Mutating a nanobody against a barstar family protein

The target, a barstar family protein from the Rhizobium/Agrobacterium group: MPLIIDCDGIANVEEFWDRYESSVGAESARFFGRNLNAIWDALEGGGPGCPDATHVIFKNAAKLRDLKTHSGDNFLAILREIATNVSSIRVEVL

The starting binder, a 114-residue nanobody numbered sequentially along its chain: DVQLQESGGGLVQAGGSLRLSCAASGSLSSMRFTGWWRQAPGKEREFVARIRDDGDIYLADSVKGRFTISIDSAENTLALQMNRLKPEDTAVYYCFARRRTLYWGQGTQVTVSS

Predicted complex (target, then binder):
């Protein structure tokens, strides 16, 4: 069973990280860095923020289209790039 | 529950070596991920290295070529060989292991003086 992370209703980057942490659970989210480098480390490395799943789906990801990183980069584009490149967990951005 | 205990930390001169060990109360070979994170004073925990259950090794760019990670299944220990140490490697080093639950050790201090 994939872990479904529904992006509907997310209005900013902080809400995305709240949703992500809620989805992976409080114990797994302990020490999670709440940024795109941290999610890469979690998904590929298995540490803080790693879901208890081998398949993760970010659903309704178009809702993230206007989000920017701290440096002004397109958040959704980087999330998709991470999803394409991680090998430890199958990640889809739909 | 798996309990993890690090050892081998200490004070070392820049350019020197240390070998960290992590003993586990449960089988490390059954974990999906085993590895090391580190935390310098006032900073967030930083990924160092991990071994995946298929044997794949992933190291942070900052330690590639200098650090080696391994599991001794007979002794049920995880090791981190740290060579060519730099002052910026100074941190508390935590071993971790995960199948479903993420387990942490209590940490061992590594101090690299110039």
């Amino acid at each position: 069973m994939p872990l479904i992370i529904d992006c509907d209703g997310i209005a900013n980057v902080e809400e995305f990280w709240d949703r992500y942490e809620s989805s992976v659970g409080a114990e797994s989210a302990r020490f999670f860095g709440r940024n795109l480098n941290a999610i890469w480390d979690a998904l590929e490395g298995g540490g803080p923020g790693c879901p208890d799943a081998t398949h993760v789906i970010f659903k309704n990801a178009a809702k993230l289209r206007d989000l920017k990183t701290h440096s002004g980069d397109n958040f959704l584009a980087i999330l998709r790039e991470i999803a394409t490149n991680v090998s430890s967990i199958r990640v889809e951005v739909l | 529950d798996v309990q993890l205990q690090e050892s081998g930390g200490g004070l070392v001169q820049a350019g020197g070596s240390l070998r960290l060990s992590c003993a586990a109360s449960g089988s490390l070979s059954s974990m999906r991920f085993t590895g090391w994170w580190r935390q310098a004073p006032g900073k967030e925990r930083e990924f160092v290295a991990r071994i995946r259950d298929d044997g794949d090794i992933y190291l942070a760019d900052s330690v590639k070529g200098r650090f080696t990670i391994s599991i001794d299944s007979a002794e049920n220990t995880l090791a981190l060989q740290m060579n060519r140490l730099k002052p910026e490697d100074t941190a508390v080093y935590y071993c971790f292991a995960r199948r479903r639950t993420l387990y942490w050790g209590q940490g061992t201090q590594v101090t690299v003086s110039s």

The site centered on the target's helical residues Asp41 and Glu44 and the glycine-rich stretch from Gly45 to Pro48, flanked by Ser28, Phe31, Asp52 and Ser88. The nanobody met it with all three CDR loops and part of its framework. All structures, and every judgment that binding rose, fell or held, came from computation rather than measurement. Each candidate was made from and compared with the parent sequence, the best design up to that point.

1. The binder with Y58L was predicted to bind more avidly than the starting sequence. In CDR2, Tyr58 had hydrogen bonded to target Trp40 and rested against target Glu44. Leucine kept only the packing, so the hydrogen bond appeared dispensable, although the contacts did not explain the gain. Y58L was carried forward.

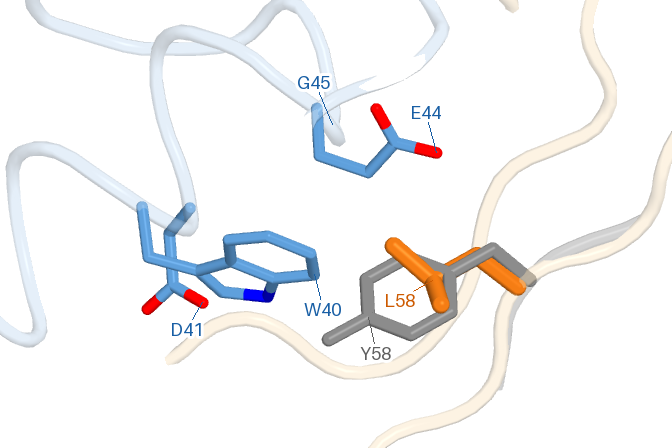
Y58L near target Trp40, Asp41, Glu44 and Gly45, with the old side chain gray, the new one orange and target residues blue. Dashes in these pictures mark polar contacts in a single prediction; the text goes by what most predictions agree on, which may be fewer bonds.

2. For F33T, the computed verdict was much poorer binding. Phe33 of CDR1 had lain against target Gly45, Gly46 and Ser88, and with threonine no reliable complex emerged. Glycines leave backbone exposed, which a flat ring can probably cover better than a short, branched side chain.

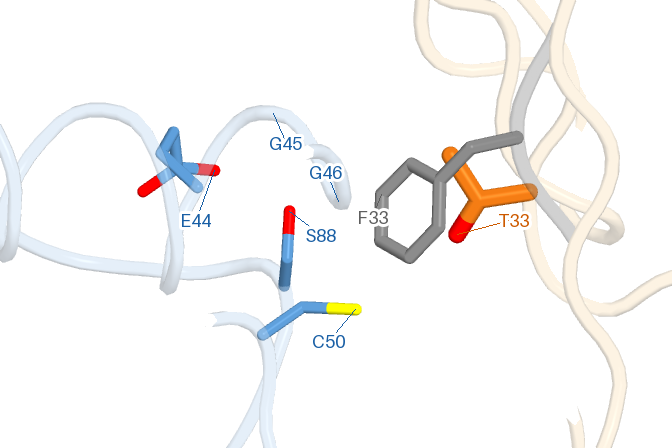
F33T near target Gly45, Gly46 and Ser88.

3. With F33W, the binder ranked far below the parent sequence in predicted affinity. Tryptophan kept the phenylalanine's three partners and added target Cys50, while binder Arg52 stopped packing against target Ser88. The larger ring may have disturbed its neighbors in this sequence, but the contacts hardly accounted for so large a drop.

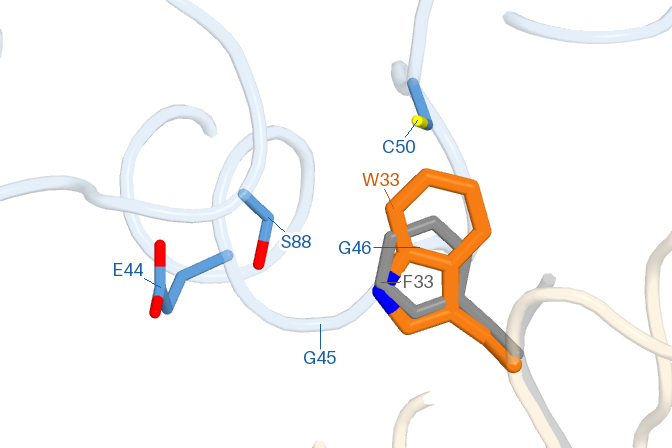
F33W beside target Gly45, Gly46, Cys50 and Ser88.

4. Benchmarked against the parent sequence, the F33S candidate ranked far lower for modelled binding. As with threonine, no dependable binding geometry was found. Serine presumably offered too little surface to replace the ring over target Gly45, Gly46 and Ser88.

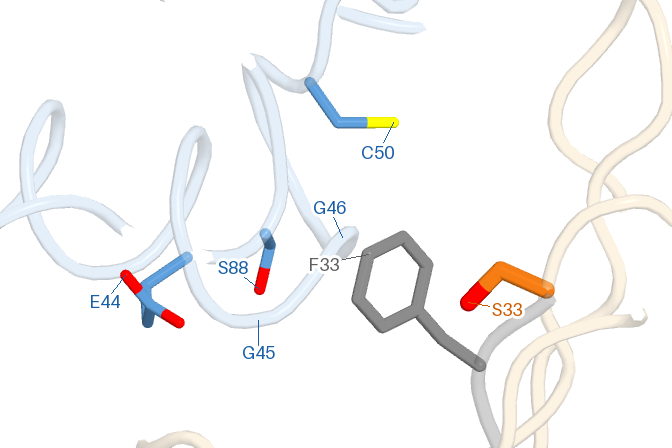
F33S near target Gly45, Gly46 and Ser88.

5. The binder with F33S/L58H/R100Y was expected to bind far less avidly than the parent sequence. It could not be placed with confidence after giving up the Phe33 ring, the Leu58 that lay against target Glu44, and the CDR3 arginine paired with target Asp52. F33S had been very damaging alone, so little could be learned about the other two mutations.

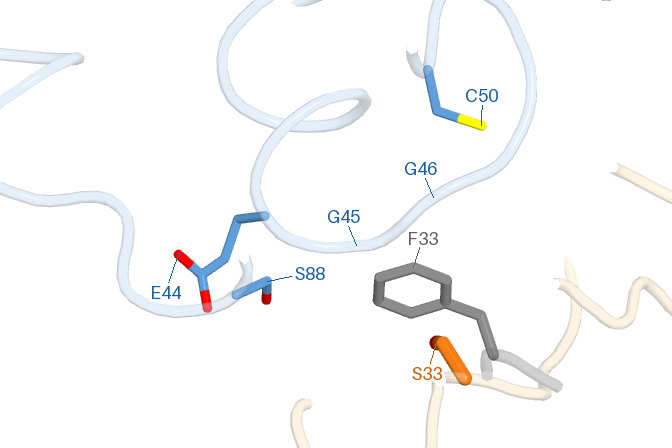
F33S, one of this candidate's mutations, near target Gly45, Gly46 and Ser88.

6. For R100N, the prediction was essentially unchanged binding. Asparagine still touched target Asp52 but could not form the arginine's salt bridge, and binder Arg50 and Arg52 each lost a contact with target Ser88. The charge pair apparently contributed little, as is common when water competes for both partners. The parent sequence stayed.

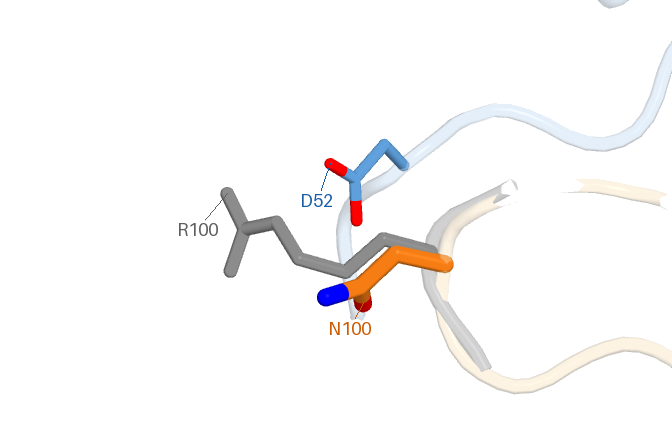
R100N beside target Asp52.

7. With R50Q/R52H/R98I, the binder fell far below the parent sequence in predicted binding, and its placement was uncertain. In CDR2, Arg50 and Arg52 had formed salt bridges to target Glu44 and hydrogen bonds to Ser88. In CDR3, Arg98 had hydrogen bonded to target Ser28 and the backbone of Gly46, Gly47 and Cys50. Losing three long hydrogen-bond donors probably dismantled this network, but no single mutation could be blamed.

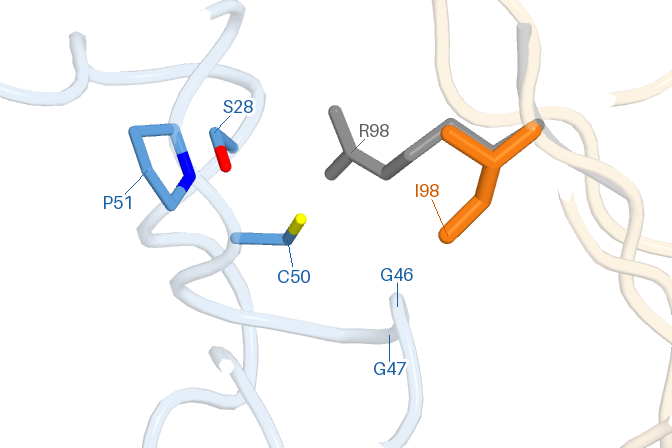
R98I near target Ser28, Gly46, Gly47 and Cys50, with the candidate laid onto the earlier design's pose.

8. Against the parent sequence, the R98H candidate ranked lower for computed binding. Histidine still packed against target Cys50 but made none of the arginine's hydrogen bonds, and binder Arg50 and Arg52 again lost contacts with target Ser88. Arginine's reach and multiple donors seemed better suited to a loop of exposed backbone carbonyls.

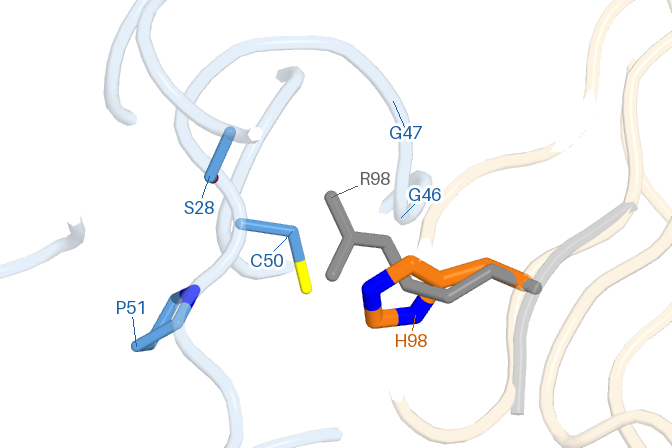
R98H among target Ser28, Gly46, Gly47 and Cys50.

9. The binder with L102T was predicted to bind less avidly than the parent sequence. Leu102 of CDR3 had rested on target Gly47 and Pro48, whereas threonine only grazed Gly46. Binder Arg98 also lost its bonds to the backbone of target Gly46 and Gly47, and binder Arg50 its bond to Ser88. Threonine was probably too short to replace the packing with anything useful.

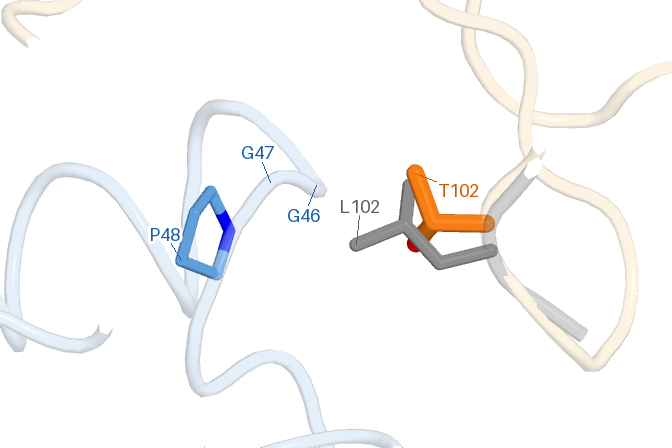
L102T near target Gly46, Gly47 and Pro48.

10. For R98H/R100G/L102Y, the modelled result was much poorer binding, with no trustworthy complex. These CDR3 mutations replaced the Arg98 hydrogen-bond donor, the partner of target Asp52, and the leucine on target Gly47 and Pro48. R98H alone had cost less, suggesting further harm from glycine's flexibility, tyrosine's bulk or the combination.

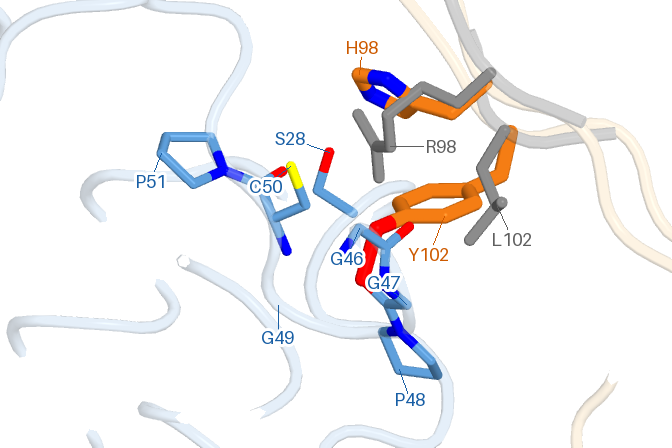
L102Y and R98H near target Ser28, Gly46, Gly47, Pro48 and Cys50.

11. With T101N, the binder ranked alongside the parent sequence in predicted affinity. Thr101 of CDR3 had only brushed target Glu27, and asparagine made no lasting contact, so there was probably little to lose. The mutation was not kept.

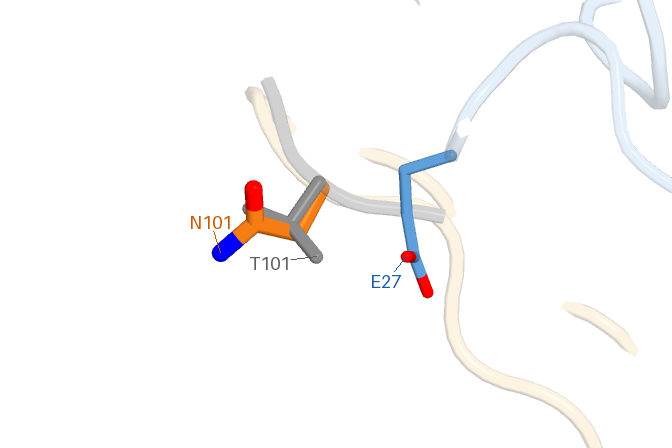
T101N near target Glu27.

12. Compared with the parent sequence, the L102Q candidate ranked higher for modelled binding. Glutamine traded leucine's packing on target Gly47 and Pro48 for hydrogen bonds to the backbone of Glu27, Ser28 and Arg30, while its own backbone also bonded to Glu27. Binder Thr101 settled against target Glu27, and framework Glu44 of the binder against target Gly33, though binder Arg98 lost its bonds to Ser28 and Cys50. The amide apparently reached backbone groups that threonine could not. L102Q joined Y58L in the parent sequence.

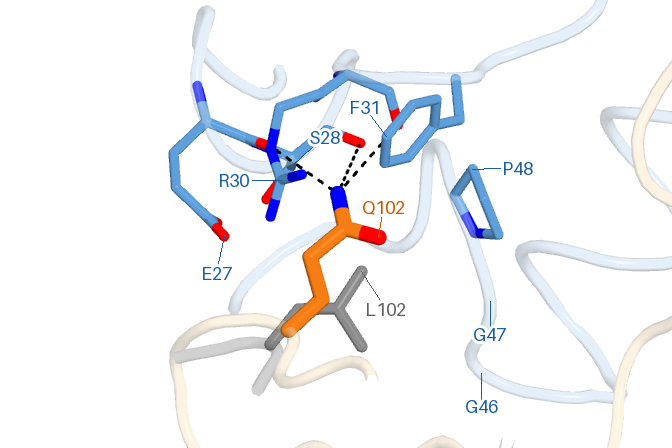
L102Q among target Glu27, Ser28, Arg30, Gly47 and Pro48.

13. The binder with F33L was expected to bind far less avidly than the parent sequence. Of the ring's three partners, leucine kept only target Gly46. Binder Arg50 and Arg52 lost their salt bridges to target Glu44, and Arg52 its bond to Ser87, while framework Phe47 gained contacts with target Asp41 and Gly45. Hydrophobicity alone seemed insufficient at position 33.

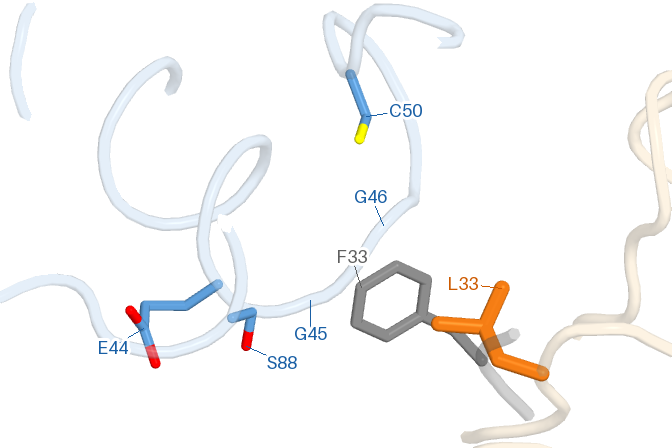
F33L beside target Glu44, Gly45, Gly46 and Ser88.

14. For R32K, the computed outcome was poorer binding. Arg32 of CDR1 had lightly touched target Pro51, Ala53, Thr54, Ser88 and Ile89, whereas lysine brushed only Ser88. The loss came even though binder Arg98 regained its bonds to target Ser28 and Cys50. With charge preserved, arginine's broad guanidinium group may have been what mattered.

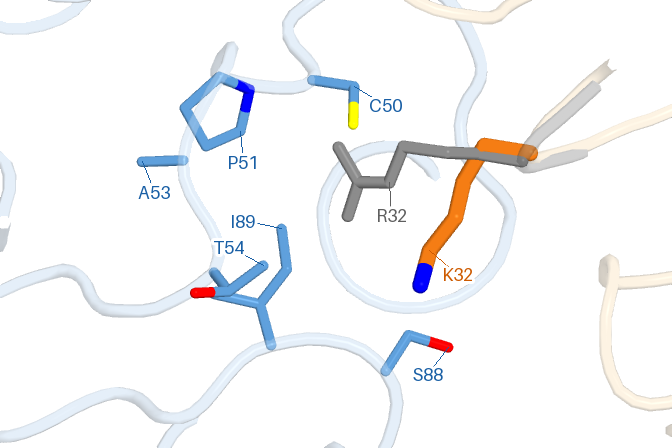
R32K near target Pro51, Ala53, Thr54, Ser88 and Ile89.

15. With R100E, the binder was predicted to rank level with the parent sequence, which was retained. The salt bridge to target Asp52 gave way to glancing contacts with Glu27 and Asp52. That even a charge reversal beside two acids was tolerated suggested a largely solvent-exposed position.

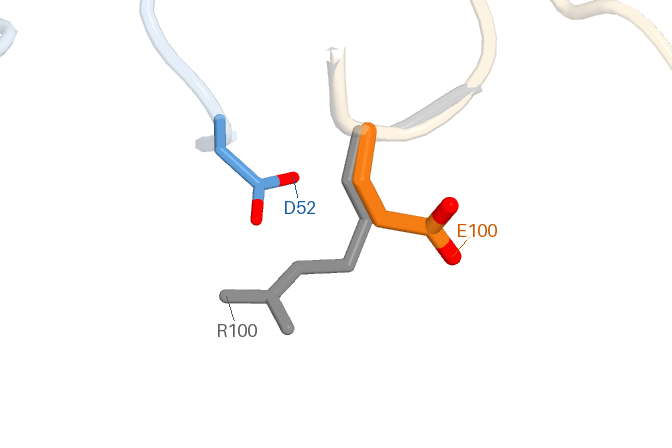
R100E near target Asp52.

16. Benchmarked against the parent sequence, the F33W/L58K/R99N candidate ranked higher for predicted binding. Trp33 covered target Gly45, Gly46 and Ser88 and extended to Ile89. Lys58 replaced leucine's packing with faint contacts to target Glu44 and Ser87, and CDR3 Asn99 grazed target Asp52, where arginine had made no steady contact. Binder Arg32 gained a salt bridge to target Asp52, and binder Phe47 engaged Asp41 and Gly45. Binder Arg50 and Arg52 lost their salt bridges to target Glu44, and Arg52 its bond to Ser87. Since F33W alone had fared badly in an earlier parent sequence, context evidently mattered, and no one mutation could be credited. All three were carried forward.

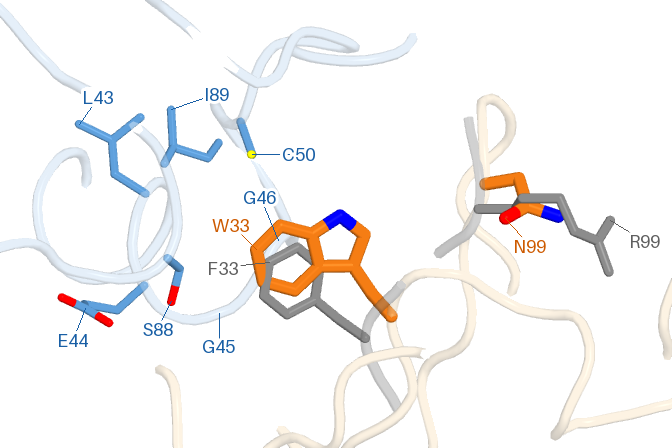
F33W and R99N, with target Gly45, Gly46, Ser88 and Ile89.

17. The binder with Q102L was predicted to bind far less avidly than the parent sequence. The restored leucine packed on target Gly47 and kept a backbone bond to Glu27, but the other hydrogen bonds to Glu27, Ser28 and Arg30 vanished. Binder Arg52 resumed packing against target Ser88, apparently to little benefit. This reversal supported the value of the glutamine amide.

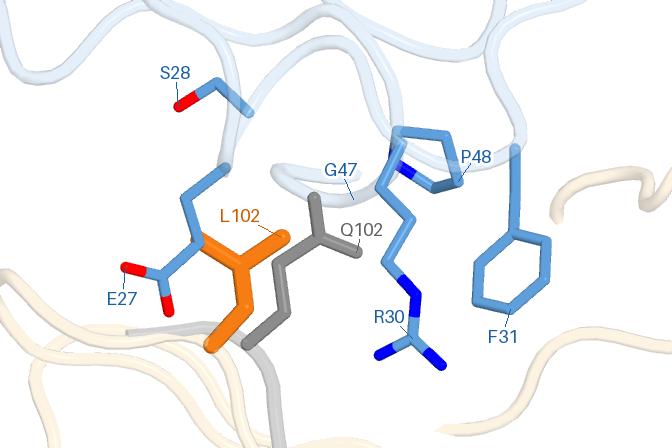
Q102L among target Glu27, Ser28, Arg30 and Gly47.

18. For W33S, the modelled verdict was much poorer binding. Serine scarcely reached target Gly45 and left Gly46, Ser88 and Ile89 uncovered. Binder Arg98 lost its bond to target Ser28, and binder Gln102 lost bonds to Glu27 and Arg30 while gaining one to the Gly47 backbone. The ring seemed to help hold CDR3 in place as well.

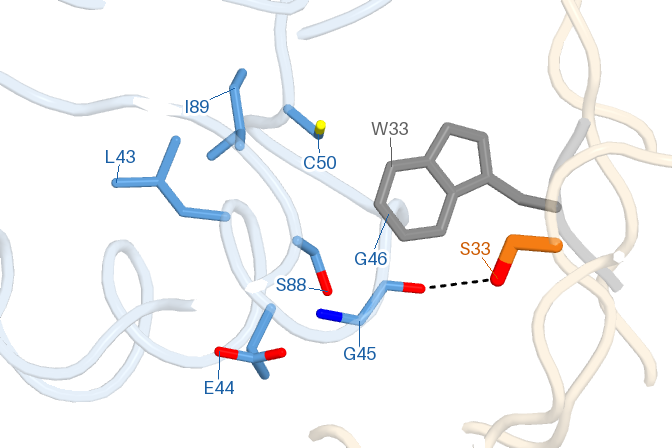
W33S near target Gly45, Gly46, Ser88 and Ile89.

19. With R100S, the binder ranked about even with the parent sequence in computed affinity. Arg100 by then only skimmed target Glu27 and Asp52, and serine formed a hydrogen bond to Asp52. The bond brought no evident advantage, consistent with the other single mutations here, and was not adopted.

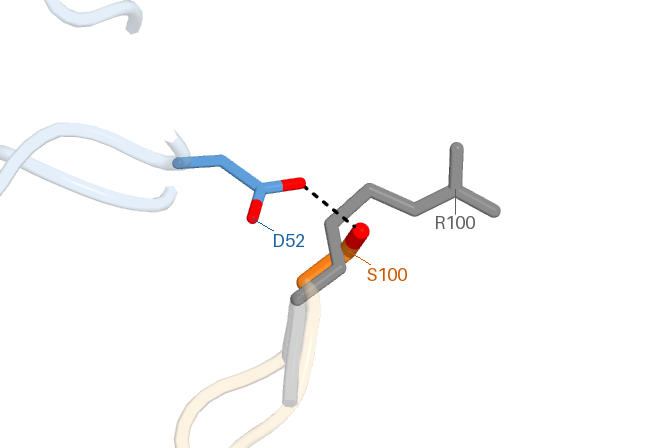
R100S beside target Asp52.

The best design was candidate 16, which differed from the start by F33W/Y58K/R99N/L102Q. Its interface was modelled with confidence, and it was predicted to bind far better than the starting nanobody.

Its sequence: DVQLQESGGGLVQAGGSLRLSCAASGSLSSMRWTGWWRQAPGKEREFVARIRDDGDIKLADSVKGRFTISIDSAENTLALQMNRLKPEDTAVYYCFARNRTQYWGQGTQVTVSS

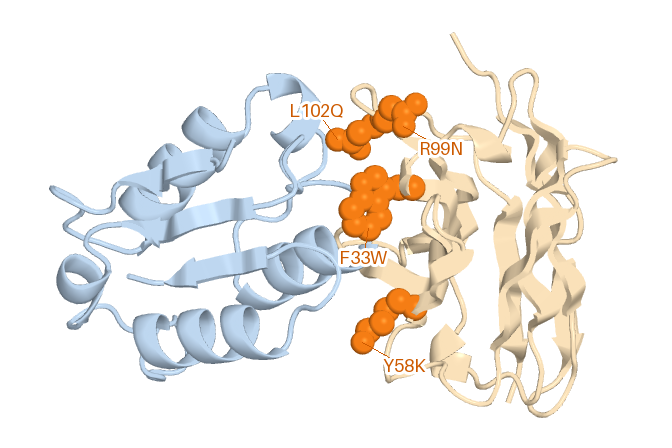
The whole final complex, with the target pale blue, the binder pale orange and side chains that differ from the start as orange spheres.

The predictions favored an aromatic ring at binder position 33 over target Gly45, Gly46 and Ser88: phenylalanine, or tryptophan in the company of Lys58, Asn99 and Gln102. They favored glutamine at 102 for the backbone of target Glu27, Ser28 and Arg30, arginine at 98 for target Ser28 and the glycine-rich loop, and arginine at 32, which ended up paired with target Asp52. Binder Arg50 and Arg52 retained hydrogen bonds to target Ser88, and framework Trp37, Arg45, Phe47 and Trp104 supplied packing between target Phe31, Asp41 and Pro48, though none was tested alone. Position 58 did not need tyrosine, and positions 100 and 101 tolerated each single mutation tried.

The changes to avoid, by these predictions, were small or aliphatic residues at 33, threonine or leucine in place of Gln102, histidine at 98, lysine at 32, and removing the arginines at 50, 52 and 98 together. Overall, the models favored covering the target's glycines and hydrogen bonding to its exposed backbone, while the salt bridges to target Glu44 and from binder Arg100 appeared expendable.